# Minibinder design against a Bacillaceae tetracycline repressor-like protein

The target is a tetracycline repressor-like C-terminal domain-containing protein from Bacillaceae.

Target sequence: MRTDGIDSGLKKLEEDYIRALNLNESSTIEEFIQTFLYDSWDYNEQNMEMIASVMGRYSRGEINQTTFGPSFDRMVNHLRGKLSKVDSQHDYPMIHSKMGASILVSLVDGLVIQYFAGVYSMDELRKLTPQLKRSVLNALSISDEEGY

Starting binder sequence: MSERKKSLRLMKKIIDLLEEEAEEAEESDPEFAEALYFIIEHMKYYMYEAFPGEDVAGLLASN

The two are predicted to dock like this:
């Protein structure tokens, strides 16, 4: 099977992402998110050129469902599945909704973009990780007010 | 309420939470506040791109 260079990069990113999630053996949501964040920083640092290529296509407006969407959906759904298994007691209501994993991905994506823009070094992101983890946990604790 | 509208409403609540945290941190921990503002802006961008048929601008302007 052949793919072009961008499709190959996206495929590798997806495969590496899922492998990293499967290897994350954390037993609590806090531990899982901490490991996920540090793994994300390390992976992005080690794979900058490939990720910049993929993110460049994303940034140029190729974020619709027909271009990037299916791969992104698989990655987000896999993360949601892992988080849901770890949070078996449903201590974090947001995790069990469509948005929980998207929040975490949005946090990472936003900081990685700023890293490429030169706003942050990966060392700075590592220093901020404890605070970012707490912010993510607070967000995941939010429930819909209509849910009495 | 539809799943799409429920998702957008939850994202708005999260953005409001993060904005409050960033505002509280501006003087004591400006590097952290800046990281939160970048996250907030990325979430807004995602809302516009992922939900093109919804009134995201109206939602973000509401309080």
């Amino acid at each position: 099977m052949r793919t072009d260079g961008i499709d190959s990069g996206l495929k590798k990113l997806e495969e590496d992402y899922i492998r990293a999630l499967n290897l994350n053996e954390s037993s609590t949501i806090e531990e899982f998110i901490q490991t996920f964040l540090y793994d994300s920083w390390d992976y992005n640092e080690q794979n900058m050129e490939m990720i910049a290529s993929v993110m460049g296509r994303y940034s140029r407006g190729e974020i619709n469902q027909t271009t990037f969407g299916p791969s992104f959906d698989r990655m987000v759904n896999h993360l949601r599945g892992k988080l849901s298994k770890v949070d078996s007691q449903h201590d974090y209501p947001m995790i069990h909704s469509k948005m929980g994993a998207s929040i975490l991905v949005s946090l990472v994506d936003g900081l990685v973009i700023q890293y490429f823009a030169g706003v942050y070094s990966m060392d700075e992101l590592r220093k901020l990780t404890p605070q970012l983890k707490r912010s993510v946990l607070n967000a995941l604790s939010i429930s819909d007010e209509e849910g009495y | 309420m539809s799943e799409r509208k429920k998702s957008l409403r939850l994202m708005k609540k999260i953005i409001d939470l993060l904005e409050e945290e960033a505002e509280e941190a501006e003087e004591s921990d400006p590097e952290f506040a800046e990281a939160l503002y970048f996250i907030i802006e990325h979430m807004k961008y995602y809302m516009y791109e992922a939900f093109p048929g919804e009134d995201v601008a109206g939602l973000l302007a509401s309080n």

Nothing here is measured: all structures and effects on binding are model predictions.

## Step 1: L17F and E49L

L17F lies in the binder's first helix and E49L in its second. The starting design has no reliable pose, so neither original residue has known contacts. Applied together, the substitutions are predicted to be about binding-neutral. The pose remains unresolved, and neither is kept.

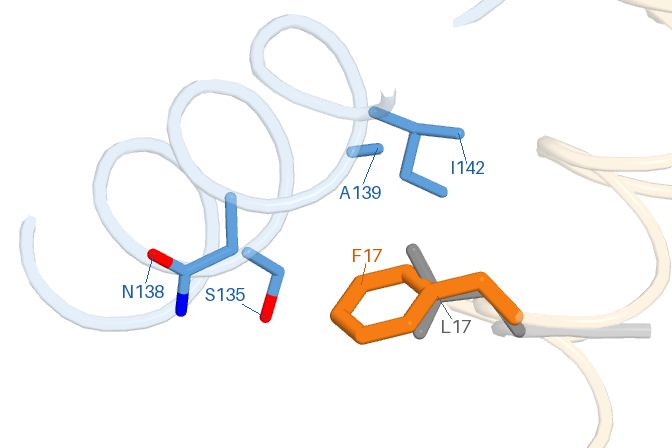
L17F near target Ser135, Asn138, Ala139 and Ile142, with the old side chain gray, the new one orange and the target blue. These views use one predicted model apiece and draw its polar contacts as dashes; the text follows the consensus of the predictions, so the two can differ.

## Step 2: S7D

S7D puts a negative charge in the first helix, at a serine with no assignable contacts. The prediction is that it greatly strengthens binding, and this design becomes the parent sequence. A defined pose emerges, with Asp7 against target Met99. That contact alone does not explain so large a gain.

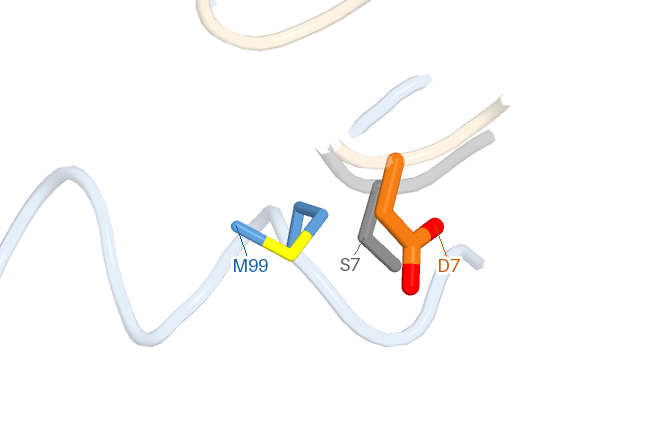
S7D with target Met99.

## Step 3: F38M

In the second helix, binder Phe38 rests on target Gln114, Val119 and Tyr120. With F38M, the binder's modelled hold loosens sharply. Met38 keeps only Gln114, although binder Glu31 gains a backbone hydrogen bond to Tyr120. A flexible chain probably covers this patch less well than a flat ring.

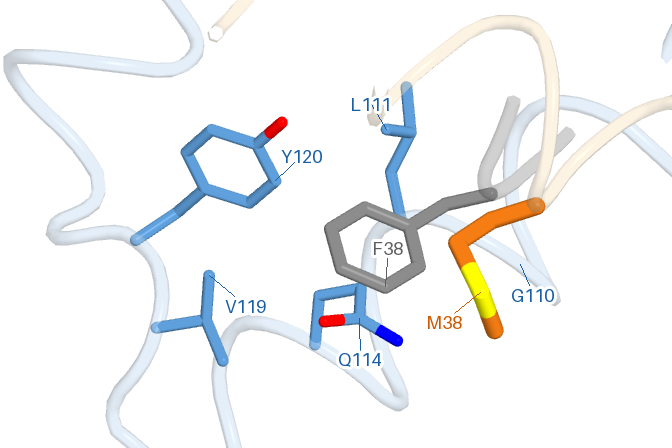
F38M with target Gln114, Val119 and Tyr120.

## Step 4: A35I

A35I enlarges a second-helix alanine that makes a backbone hydrogen bond to target Tyr120. Applied to the parent sequence, it strongly disfavors predicted binding. Ile35 packs on Tyr120 without that bond, and binder Glu34 bonds to the tyrosine instead. Binder Phe38 loses target Val119 and Tyr120, and binder Met11 loses target Met99. The branched side chain seems too bulky for this close approach.

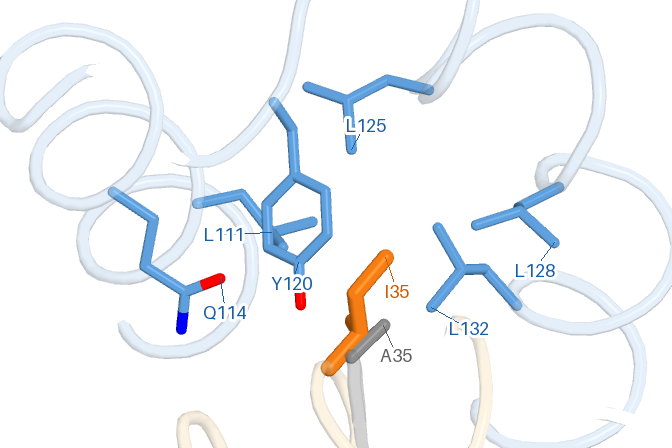
A35I with target Leu111, Tyr120 and Leu128.

## Step 5: E21L

Binder Glu21, in the first helix, hydrogen-bonds to target Ser135. E21L is expected to weaken binding greatly. The binder no longer settles into a reliable pose. Leucine's side chain cannot hydrogen-bond, which suggests that this polar link helps position the helix.

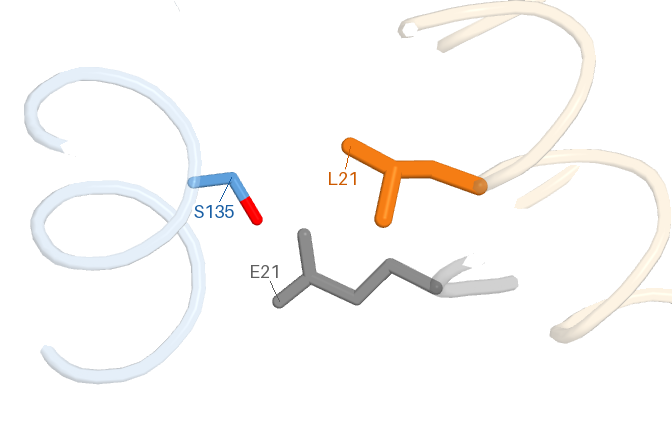
E21L with target Ser135.

## Step 6: F32T

Binder Phe32, early in the second helix, lies against target Leu128, Gln131 and Leu132. With F32T, the computed hold is far looser. The pose becomes uncertain, probably because threonine is too small and polar to cover the leucines.

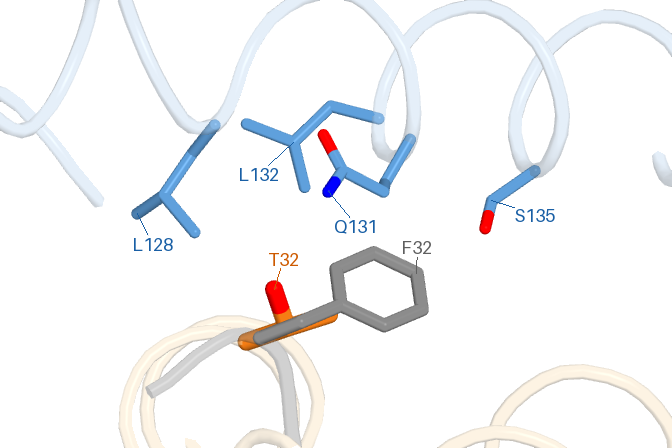
F32T with target Leu128, Gln131 and Leu132.

## Step 7: L18F

Binder Leu18, in the first helix, only grazes target Ser135. L18F favors binding in the model and joins the parent sequence. Phe18 packs on both Ser135 and Ala139, while binder Met43 loses target Ile103. The ring likely fills space that these small target side chains leave open.

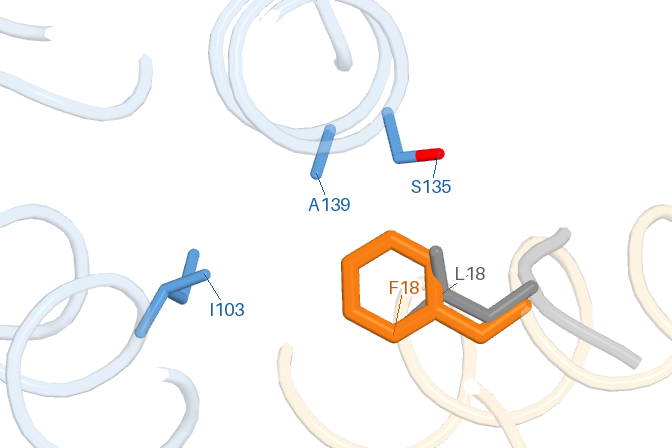
L18F with target Ile103, Ser135 and Ala139.

## Step 8: F32G and H42M

Both substitutions fall in the second helix, where Phe32 touches target Gln131 and Leu132, and His42 touches target Ser106, Asp109 and Gly110. The pair is predicted to weaken binding severely. No dependable pose remains. Glycine removes the ring and tends to destabilize helices, while methionine removes a polar group, but their effects cannot be separated.

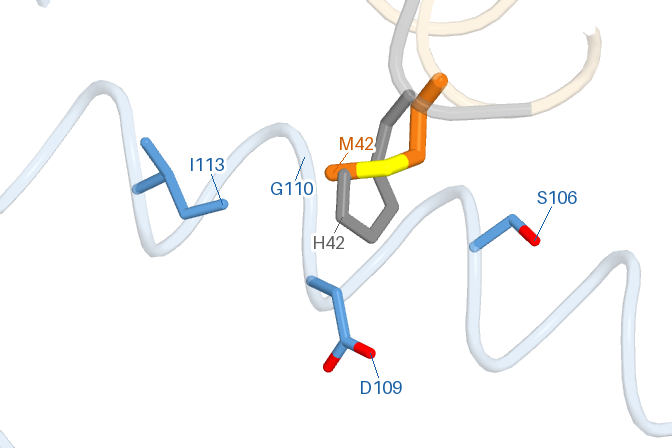
H42M with target Ser106, Asp109 and Gly110.

## Step 9: I14A and H42Q

I14A shortens a first-helix residue touching target Met94, Ile103 and Ala139, and H42Q replaces the histidine over target Ser106, Asp109 and Gly110. With both, the predicted hold tightens, and the pair enters the parent sequence.

Ala14 touches only Ile103, while Gln42 retains the histidine's partners. Binder Met11 and Phe18 now reach Ile103 and binder Met43 reaches Ser106, though binder Glu21 loses a hydrogen bond to target Asn138. Alanine may let the helix settle closer, and glutamine may suit the polar patch, but neither can be credited alone.

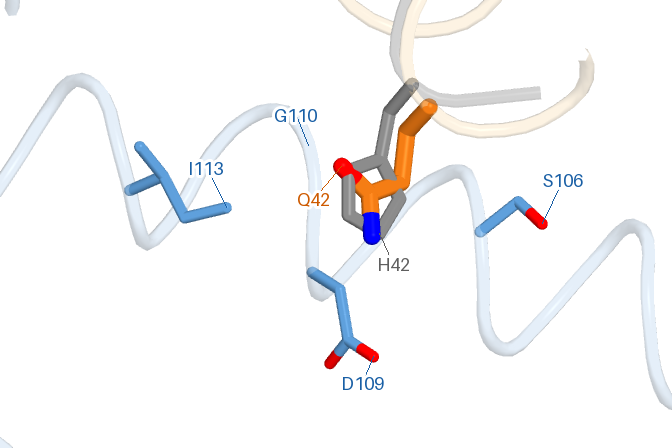
H42Q with target Ser106, Asp109 and Gly110.

## Step 10: Y46F

Binder Tyr46, in the second helix, packs on target Phe72, Val105 and Ser106 and hydrogen-bonds to Asp109. Y46F is roughly binding-neutral in the model and is not kept. Lacking the hydroxyl, the ring lies on target Met99 and Ser102 instead. Binder Met43 loses Ser106, and binder Glu21 regains its bond to target Asn138. The new contacts may offset those lost.

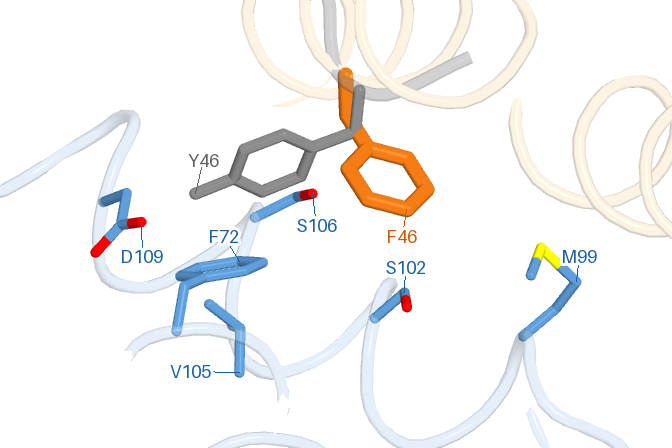
Y46F with target Phe72, Met99, Ser102, Val105, Ser106 and Asp109.

## Step 11: E31L and M43F

In the second helix, Glu31 touches target Leu128 and sits near the like charge of Glu124, while Met43 touches target Ser106. E31L with M43F is expected to weaken binding greatly.

Leu31 packs on target Tyr120, Glu124 and Leu128, and Phe43 on target Ile103. Binder Met11 and Ala14 lose Ile103, and binder Phe38 loses target Val119, although the Glu21 bond to Asn138 returns. The new ring may crowd the first helix away from Ile103.

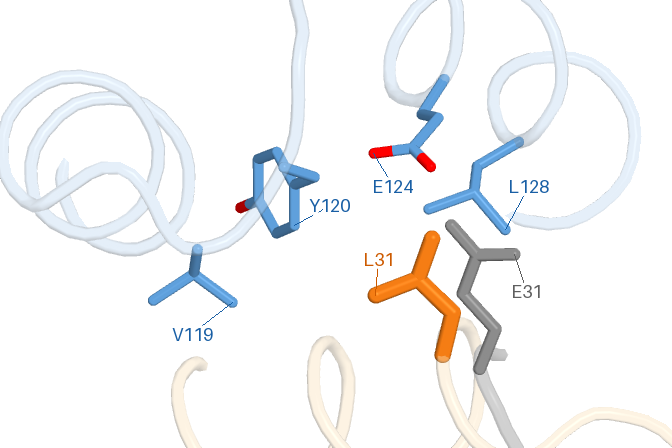
E31L with target Tyr120, Glu124 and Leu128.

## Step 12: E31L

E31L alone replaces the glutamate beside target Glu124 and Leu128. The modelled hold is essentially unchanged, and the parent sequence stays. Leu31 packs on both and on target Tyr120, with which it also forms a backbone hydrogen bond. Binder Ala35 gains target Leu111, while binder Leu17 loses target Ile142. The charge repulsion apparently costs little, and the loss in step 11 points to M43F, alone or in combination.

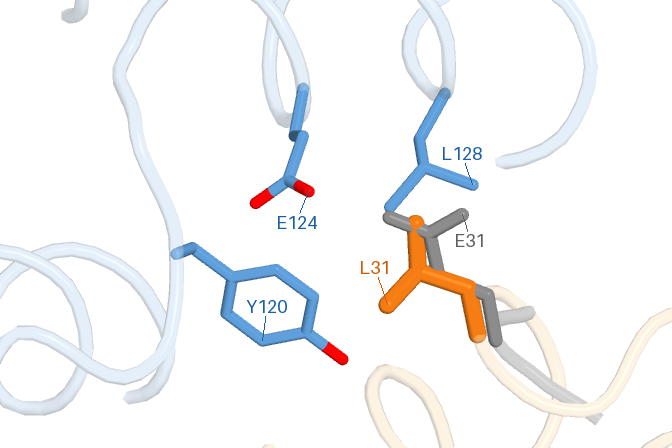
E31L with target Tyr120, Glu124 and Leu128.

## Step 13: F38H

F38H puts a smaller, polar ring where binder Phe38 meets target Gln114, Val119 and Tyr120. It is predicted to be about binding-neutral and is not carried forward. His38 loses Val119 but, unlike methionine, keeps Tyr120. A ring against that tyrosine may matter more than hydrophobicity.

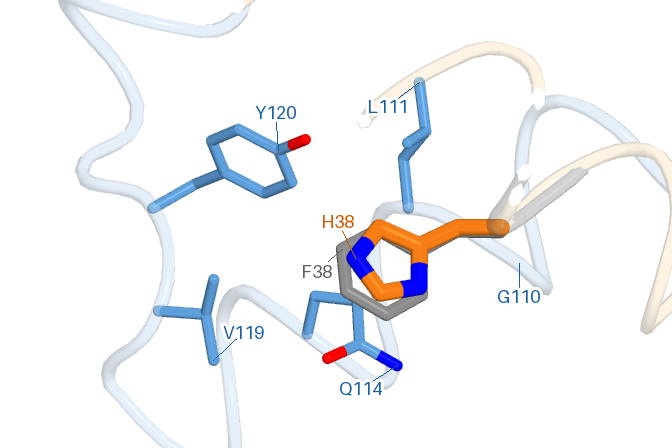
F38H with target Gln114, Val119 and Tyr120.

## Step 14: I39V

Binder Ile39, in the second helix, packs on target Leu107 and Leu111. I39V leaves predicted binding much the same and is not kept. Val39 reaches both leucines, so the extra carbon appears dispensable. Elsewhere, binder Glu21 bonds to target Asn138 and binder Leu17 loses target Ile142.

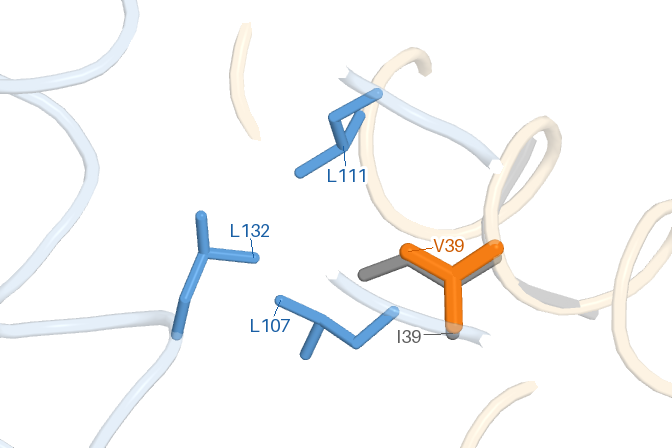
I39V with target Leu107, Leu111 and Leu132.

## Step 15: F32I

Binder Phe32 contacts target Gln131 and Leu132. With F32I, the computed hold hardly changes, and phenylalanine stays. Ile32 touches target Leu128 and Gln131, while binder Glu21 and Glu34 gain hydrogen bonds to target Asn138 and Tyr120, respectively. Set beside threonine and glycine, this suggests that the site needs hydrophobic bulk, though not necessarily a ring.

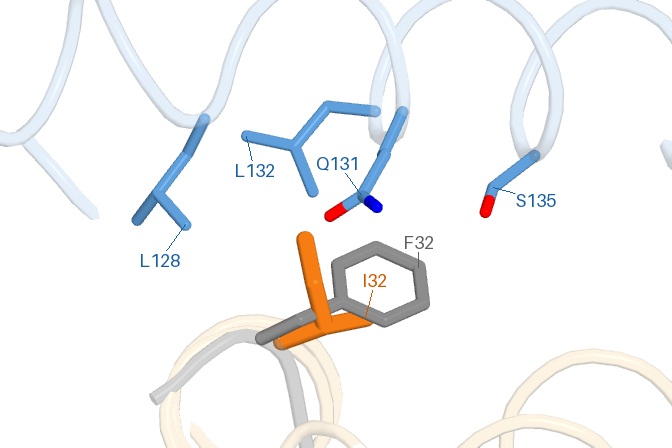
F32I with target Leu128, Gln131 and Leu132.

## Step 16: E20R and F38H

E20R reverses the charge of a first-helix residue with no consistent target contact, and F38H replaces the ring on target Gln114, Val119 and Tyr120. Together they are about binding-neutral in the model, and neither is kept. Arg20 finds no stable partner, and His38 again keeps Gln114 and Tyr120, so position 20 seems peripheral.

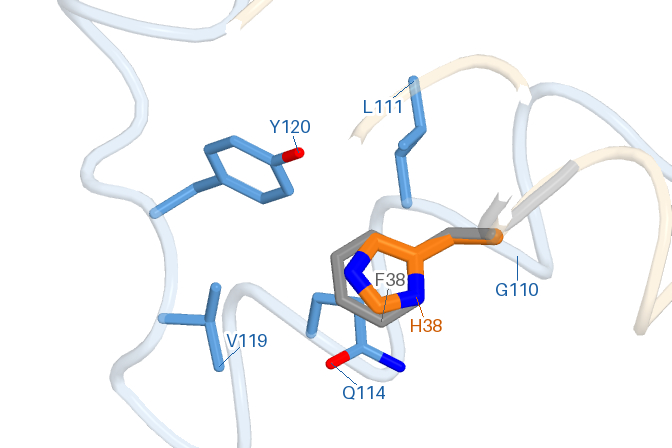
F38H with target Gln114, Val119 and Tyr120.

## The best design

The best design comes from step 9 and carries S7D, I14A, L18F and H42Q. It has a confidently modelled interface and is predicted to bind far better than the start.

Final binder sequence: MSERKKDLRLMKKAIDLFEEEAEEAEESDPEFAEALYFIIEQMKYYMYEAFPGEDVAGLLASN

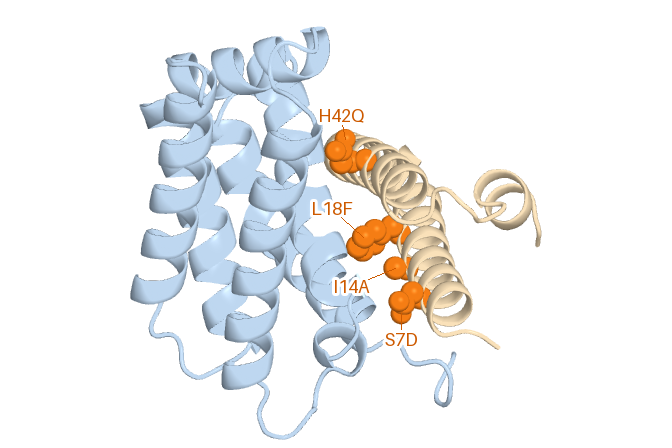
The final complex, with the target pale blue, the binder pale orange and the side chains that differ from the start as orange spheres.

## What this target wants

Along the binder's first helix, the predictions favor aspartate at 7 beside target Met99, phenylalanine at 18 over target Ser135 and Ala139, and hydrogen-bonding glutamate at 21. Alanine at 14, on target Ile103, is favored together with glutamine at 42, which faces target Ser106, Asp109 and Gly110.

Along the second helix, they favor a sizeable hydrophobic residue at 32 near target Leu128 and Leu132, with small alanine at 35 and a ring at 38 against target Tyr120. Isoleucine or valine suits 39, on target Leu107 and Leu111, and tyrosine or phenylalanine suits 46.

They disfavor leucine at 21, small or polar residues at 32, isoleucine at 35, methionine at 38 and, probably, phenylalanine at 43.